User: The target is the Lsr2 protein from Micromonosporaceae.

Target sequence: MTARKPHRAVMAELLLLAAPTAIRVHSDGSSMAFTFATVAELRAWLDAAGLNAPDLLAAERERTDHEGRPVRSMNAYPTWHGWEIYADAVEPVDVSPLDSSTVTALTGLAVA

Starting nanobody, numbered sequentially along the chain: EVQLVESGGGLVQPGGSLRLSCAASGRTLSLYFMAWYRQAPGKGRELVAGITRGGRTDYADSVKGRFTISRDNAKNTLYLQMNSLRPEDTAVYYCVASRFQPFDLEELDEDEVDYWGQGTLVTVSS

Folding the sequences together gives this model.
């Protein structure tokens, strides 16, 4: 319990392993939050830090943001160096023009 | 899949105590952020207390010092001990579970709640 690393040492190790876009320390000193630009970067950090234990809680989903745009997000909550970590990534989902065939074909019109 | 069943609600006099229980099935509670919401008549739902996967607890200002959230992983059960009850605590209380854990309690979006119980009524009246 009392043997956790100082938060500055944890941040230094994080920056050696990854490129987070934000780091926060909770105002009561209980936990840290790491934000990543992409799900892939979050996963890469988990791998590099050895945090893919079987009991890791992580959730990945596709959802819409407040403006109705599709996003892919991931949240993970590992314990690292004695800290409760809140790791998150939210990235836009690229909609390829080739994936959007004729929208009217979805309602039962025959395509000749 | 998680099923949540609340119990322990009832009628109590002001200043009294109640202990709410929430039995979970399907998966262990230690995998989830757990919380209690309440909805008073004619009001929106409000988050009352939460417990993180690591055991950190947090409370709405209106209940701090009177309510205690806890869980028993061996029984897969979440509890809310409510002491010094007031008429304004009258509400339907809901047990919730989420894979998403808020950094601050206010940051939990109801859309991020994965499972809701059906609720248990607490009435505080003389």
């Amino acid at each position: 319990m009392t043997a956790r690393k100082p938060h500055r040492a944890v941040m230094a190790e994080l920056l050696l392993l990854a490129a987070p876009t934000a780091i926060r320390v909770h105002s009561d000193g209980s936990s840290m939050a790491f934000t990543f630009a992409t799900v892939a970067e979050l996963r890469a950090w988990l791998d590099a830090a050895g945090l893919n234990a079987p009991d890791l809680l992580a959730a990945e989903r596709e959802r819409t943001d407040h403006e109705g745009r599709p996003v892919r997000s991931m949240n993970a909550y590992p314990t690292w160096h004695g800290w409760e970590i809140y790791a998150d990534a939210v990235e836009p989902v690229d909609v390829s023009p080739l994936d959007s065939s004729t929208v009217t074909a979805l309602t039962g019109l025959a395509v000749a | 899949e998680v099923q949540l069943v609340e119990s322990g609600g009832g009628l109590v006099q002001p200043g009294g105590s109640l202990r709410l229980s929430c039995a979970a099935s399907g998966r262990t509670l230690s995998l989830y952020f757990m919380a209690w919401y309440r909805q008073a008549p004619g009001k929106g739902r409000e988050l009352v207390a939460g417990i993180t996967r690591g055991g950190r607890t947090d409370y709405a200002d209106s209940v701090k010092g009177r309510f205690t959230i806890s869980r028993d992983n061996a029984k897969n059960t979440l509890y809310l001990q409510m002491n010094s009850l007031r008429p304004e605590d009258t509400a339907v209380y809901y047990c919730v579970a989420s894979r998403f854990q808020p950094f601050d309690l206010e940051e939990l979006d109801e859309d991020e709640v994965d499972y809701w119980g059906q609720g248990t009524l607490v009435t505080v009246s003389s």

All structures and binding effects here are computed, not measured.

In the first round, is Thr52Val + Phe103Leu bad news for the nanobody's predicted binding?

Expert: Yes, it is predicted to be bad news, so the starting design remains the template. The binder's Phe103, in CDR3, lies against target Arg24, Val25, His26, Ser31, Met32, Ala33 and Tyr86, with a backbone hydrogen bond to His26. Its Thr52, in CDR2, only grazes target Tyr86. The variant cannot be placed reliably. Leucine may be too small to cover that broad patch, though either mutation could be responsible.

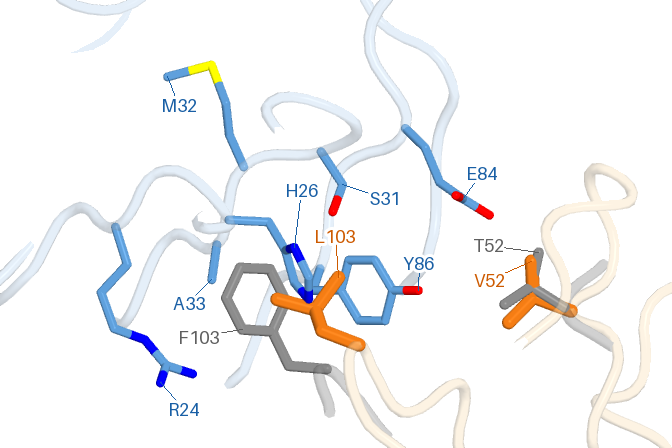
Thr52Val + Phe103Leu overlaid on the template's pose, with old side chains gray, new ones orange, and target residues, including Arg24, His26 and Tyr86, blue. Throughout, dashed lines are the polar contacts of just the one model drawn; some don't hold up in repeat predictions, and the text doesn't count them.

User: Classify Arg99Asn + Phe100Ile as affinity-enhancing, affinity-reducing or neutral in the predictions.

Expert: Affinity-enhancing, as modelled, and it becomes the template. In CDR3, Arg99 rests on target Ala59, whereas asparagine lightly brushes Ala59, Arg61 and Tyr77. The binder's Ile100 keeps phenylalanine's packing against target Arg61 and Asn75 but gives up Ala59. Removing a positive charge near Arg61 may help, as may the more compact hydrophobic side chain.

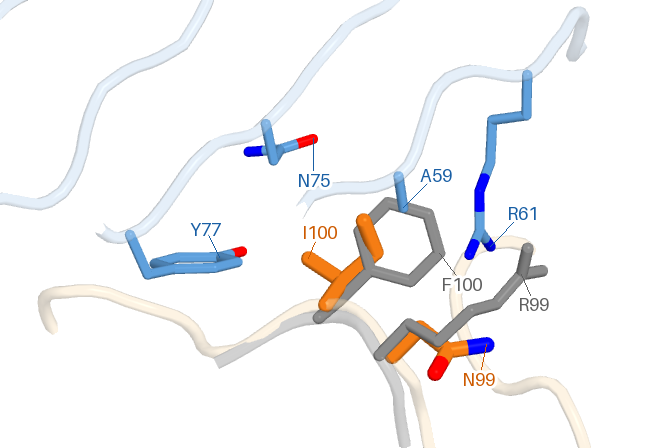
Arg99Asn + Phe100Ile beside target Ala59, Arg61, Asn75 and Tyr77.

User: Does Asn99Arg + Ile100Tyr lose or gain predicted affinity relative to the template?

Expert: It loses predicted affinity. The template's Ile100 sits against target Arg61 and Asn75, with its Asn99 alongside, while the variant has no dependable pose. Restoring a positive charge and an aromatic ring roughly reverses the previous round, which suggests that this combination suits the area around target Arg61 less well.

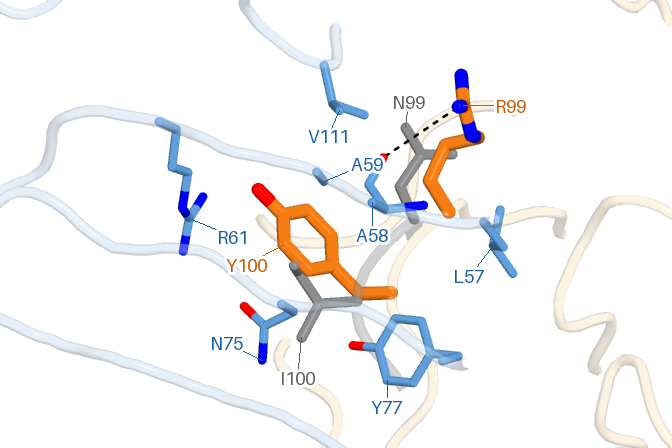
Asn99Arg + Ile100Tyr near target Ala59, Arg61, Asn75 and Tyr77.

User: How would Pro102Thr + Asp111Ser change the binder's modelled engagement with the target?

Expert: It greatly weakens modelled engagement. Both original CDR3 residues make only glancing contact, Pro102 with target Tyr86 and Asp111 with target Arg61, Arg63 and Thr64. The variant's placement is uncertain, and such light contacts do not explain the loss. Proline may brace the loop, and aspartate may complement the nearby arginines.

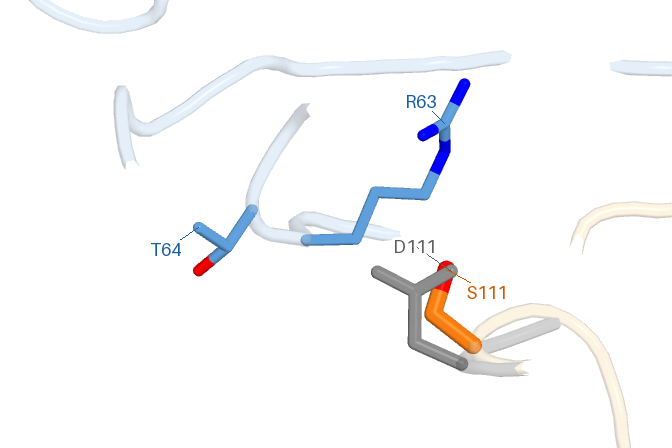
Asp111Ser overlaid on the template's pose, near target Arg63 and Thr64.

User: Is Arg53Lys + Pro102Asn expected to be bad news for binding?

Expert: Yes, the prediction is very bad news. In the template, Arg53 of CDR2 leans on target Leu57, and Pro102 skims target Tyr86. No trustworthy arrangement emerges for the variant. Replacing the proline again accompanies a large loss, consistent with a role in loop shape, but the lysine could also contribute.

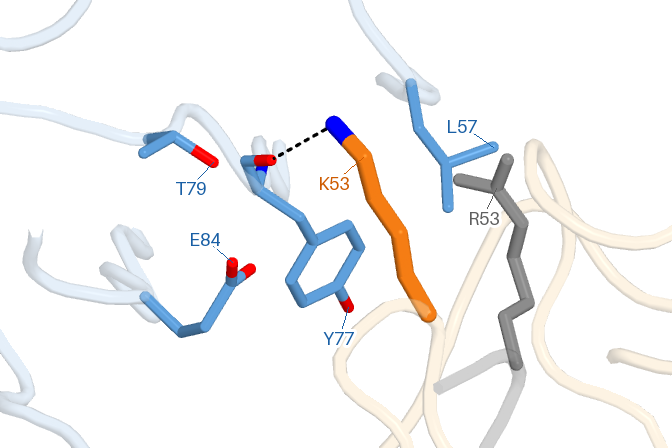
Arg53Lys with target Leu57, Tyr77, Thr79 and Glu84.

User: How do the predictions classify Ile100Gly + Gln101Met: enhancing, reducing or neutral?

Expert: Strongly affinity-reducing, by prediction. The template's Ile100 packs against target Arg61 and Asn75. Its CDR3 neighbour Gln101 lies against target Tyr77 and Tyr86 and makes a backbone hydrogen bond to Tyr77. The new contacts cannot be assigned with confidence. Glycine removes a packing side chain and methionine removes a polar amide, and either could be costly.

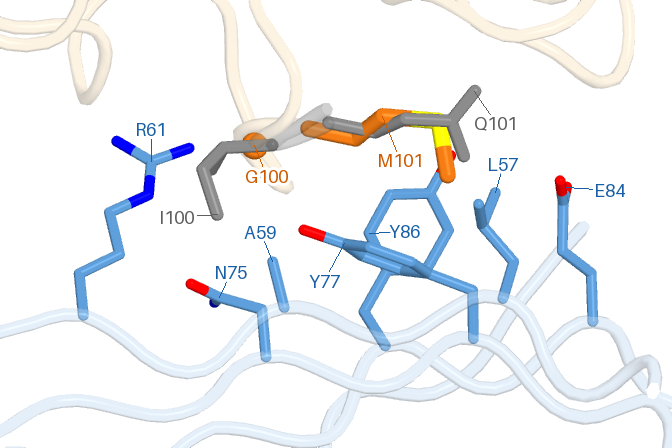
Ile100Gly + Gln101Met near target Arg61, Asn75, Tyr77 and Tyr86.

User: Does Glu112Asp lose or gain computed affinity?

Expert: Neither: computed affinity is about the same, and the template keeps Glu112. This CDR3 glutamate packs and forms a salt bridge with target Arg63, and has a backbone hydrogen bond to target Arg61. The shorter aspartate hardly reaches either, so those contacts appear dispensable here.

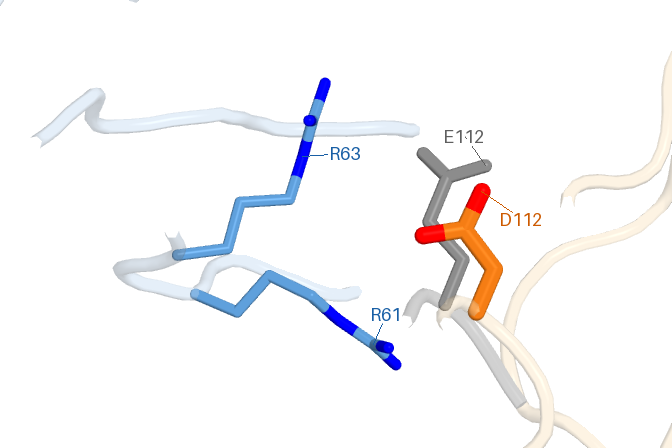
Glu112Asp beside target Arg61 and Arg63.

User: What would Gln101Glu do to predicted engagement?

Expert: It greatly strengthens predicted engagement and joins the template. The binder's Glu101 retains the packing against target Tyr77 and Tyr86 and the backbone hydrogen bond to Tyr77, while adding a hydrogen bond to Tyr86. Glutamate is nearly the same shape as glutamine, and its carboxylate is plausibly a better acceptor for the tyrosine hydroxyl.

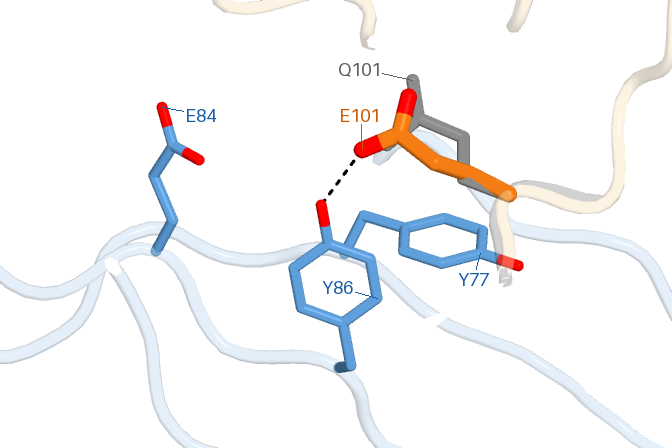
Gln101Glu with target Tyr77, Glu84 and Tyr86.

User: Is Arg56Ile bad news for modelled binding?

Expert: Yes, modelled binding is far worse. Arg56, in CDR2, hydrogen-bonds to target His26, Ser30 and Tyr86 and rests against His26. Isoleucine makes no lasting contact, and the backbone hydrogen bond from binder Phe103 to target His26 also disappears. This site seems to need arginine's reach and hydrogen-bond donors.

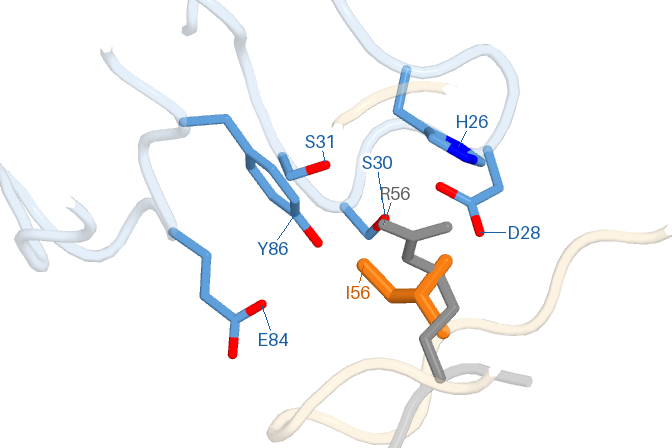
Arg56Ile near target His26, Asp28, Ser30 and Tyr86.

User: Classify the expected effect of Glu101Gln + Asp104Pro on affinity.

Expert: It is expected to be strongly affinity-reducing. The template's Glu101 hydrogen-bonds to target Tyr86, and its Asp104, also in CDR3, to target His26. The variant finds no convincing position. Undoing the favourable glutamate probably accounts for some of the loss, and proline may also strain the loop.

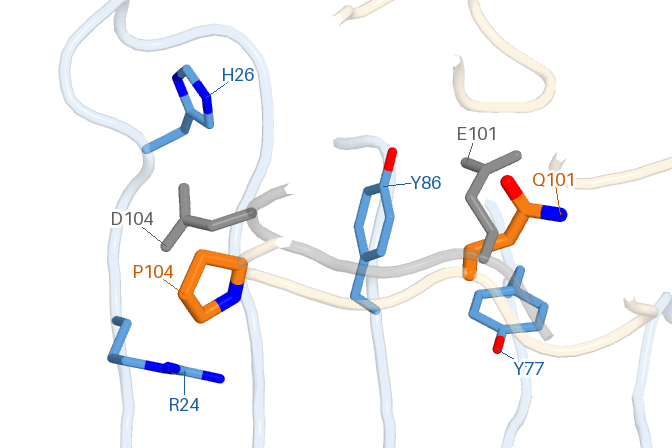
Glu101Gln + Asp104Pro with target Arg24, His26, Tyr77 and Tyr86.

User: Against the template, is Asp104Leu + Glu112Asp a predicted loss or gain?

Expert: It gains predicted affinity, and both mutations enter the template. Binder position 104 trades its hydrogen bond to target His26 for faint contact with Arg24 and His26. Position 112 swaps a salt bridge with target Arg63 for a backbone hydrogen bond to Arg61. Binder Phe103 also loses its backbone bond to target His26, so the contacts do not readily explain the gain. The earlier neutral result for Glu112Asp hints at the leucine, but comes from a different template.

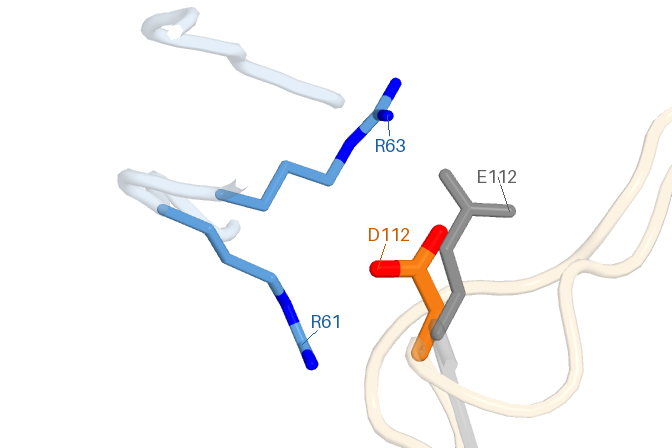
Glu112Asp next to target Arg61 and Arg63.

User: How would Thr52Val + Leu104Thr alter computed engagement?

Expert: It weakens computed engagement. Binder position 52 grazes target Tyr86 with either side chain, while position 104 still brushes target His26 but no longer Arg24. These small shifts explain little. Thr52Val appears in both this loss and the first, but never alone, so its share is unclear.

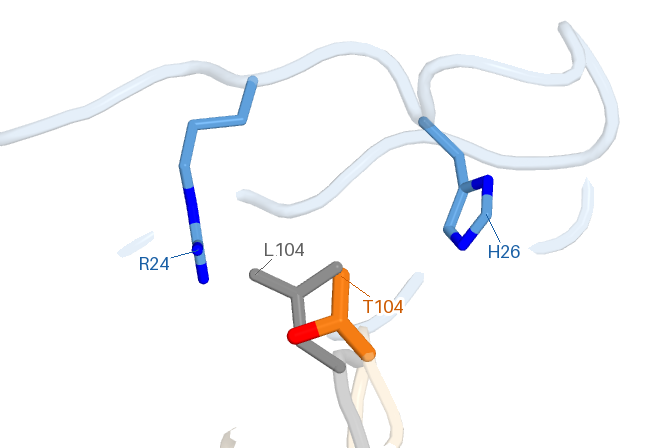
Leu104Thr beside target Arg24 and His26.

User: Is Phe103Asn + Asp111Met bad news in the binding predictions?

Expert: Yes, predicted binding falls sharply. The binder's Phe103 covers the target patch around Val25, Met32 and Tyr86, whereas its Asp111 has no stable contact in this template. How the variant would sit is unresolved. Replacing a broad ring with a small polar amide is the likelier cause, although the pair is not separated.

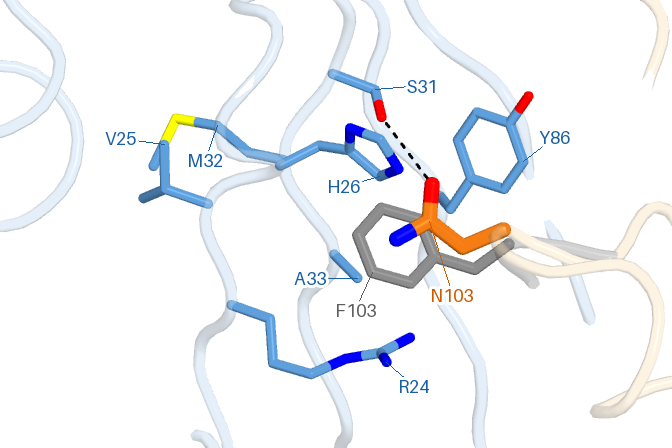
Phe103Asn among target Arg24, Val25, His26, Ser31, Met32, Ala33 and Tyr86.

User: Classify Leu105Phe by its modelled effect on affinity.

Expert: Neutral, as modelled, so the template keeps leucine. Neither side chain at this CDR3 position makes persistent contact with the target, so the ring presumably has nothing to add.

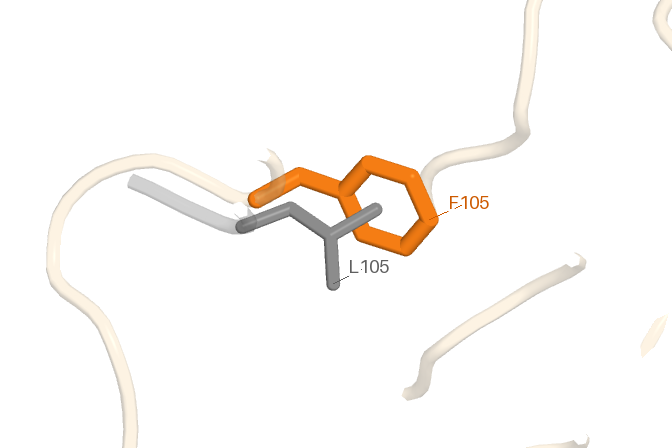
Leu105Phe, with no target residue close enough to draw.

User: Does Val113Ile lose or gain expected affinity?

Expert: Neither gain nor loss is expected, and valine stays. Both side chains at this CDR3 position lack steady target contact. Elsewhere, binder Arg53 picks up packing against target Tyr77, without evident benefit.

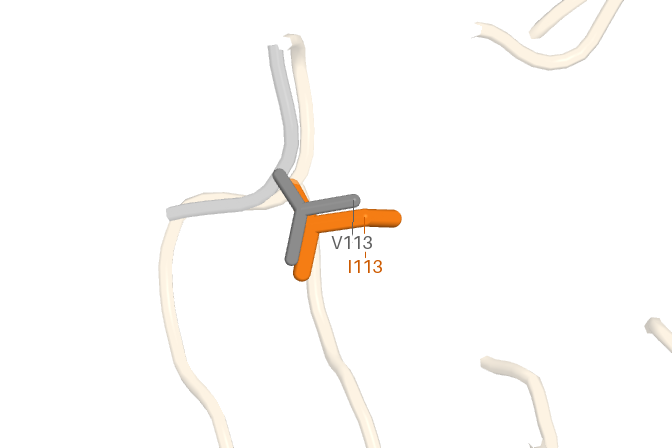
Val113Ile, with no target residue near enough to show.

User: How would Arg53Leu + Asn99Asp change predicted engagement?

Expert: It weakens predicted engagement severely. Binder Asp99 turns asparagine's light contact into a salt bridge with target Arg61, and binder Leu104 settles against target His26. However, the binder's Leu53 only skims target Leu57, where arginine packs. That lost packing, or a cost of confining aspartate's charge, may outweigh the new contacts.

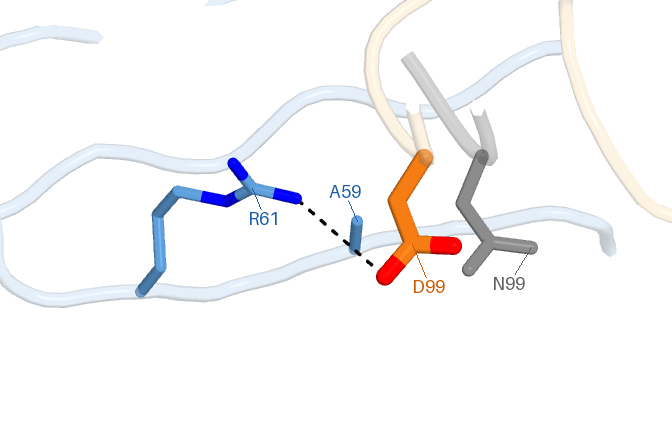
Asn99Asp beside target Ala59 and Arg61.

User: Is Ile100Gly + Glu110Val bad news for computed binding?

Expert: Yes, computed binding is much worse. Binder position 100 loses its packing against target Arg61 and Asn75 and merely brushes Tyr77. Position 110, in CDR3, has no steady contact either way. Binder Asp112 loses its backbone bond to target Arg61, though binder Leu104 gains packing against target His26. Both variants with glycine at 100 fare poorly, suggesting that a side chain matters there.

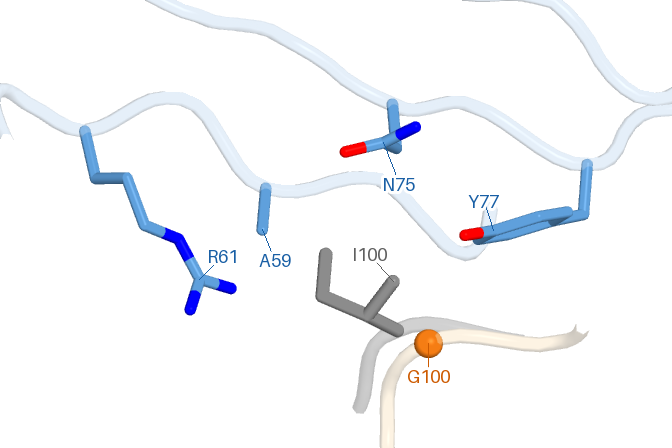
Ile100Gly with target Ala59, Arg61, Asn75 and Tyr77.

User: Which design is best overall, and what does this target want from a binder?

Expert: The best carries Arg99Asn + Phe100Ile + Gln101Glu + Asp104Leu + Glu112Asp. It is predicted to bind far better than the start, with a confidently modelled interface.

Final sequence: EVQLVESGGGLVQPGGSLRLSCAASGRTLSLYFMAWYRQAPGKGRELVAGITRGGRTDYADSVKGRFTISRDNAKNTLYLQMNSLRPEDTAVYYCVASNIEPFLLEELDEDDVDYWGQGTLVTVSS

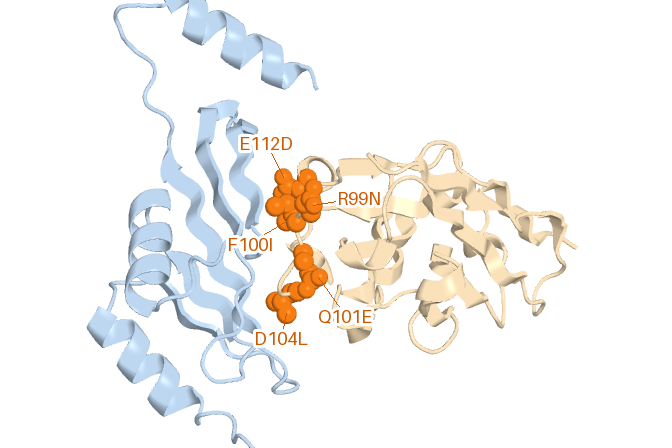
The final complex, with the target pale blue, the binder pale orange and side chains that differ from the start as orange spheres.

The predictions favor an interface carried by CDR3 and supported by CDR2. The clearest evidence, from single mutations, is for glutamate at binder position 101, against target Tyr77 and Tyr86, and arginine at 56, hydrogen-bonding to target His26 and Tyr86.

Paired mutations suggest an aromatic ring at binder position 103 for the patch around target Met32, a compact hydrophobic residue at 100 for target Arg61 and Asn75, and arginine at 53 for target Leu57. They also lean toward binder Asn99, Pro102 and Leu104. Acidic binder residues meet the target's arginines in the final model: Glu107 and Asp114 form salt bridges with target Arg24 and Arg61 respectively, though neither is tested by mutation, and binder Asp112 makes a backbone hydrogen bond to target Arg61.

The predictions argue against isoleucine at binder position 56 and, less directly, against glycine at 100, a smaller residue at 103, replacing Pro102, or pairing arginine at 99 with an aromatic at 100. Extra bulk at 105 or 113 brings no predicted benefit, and a new salt bridge does not by itself signal a better design.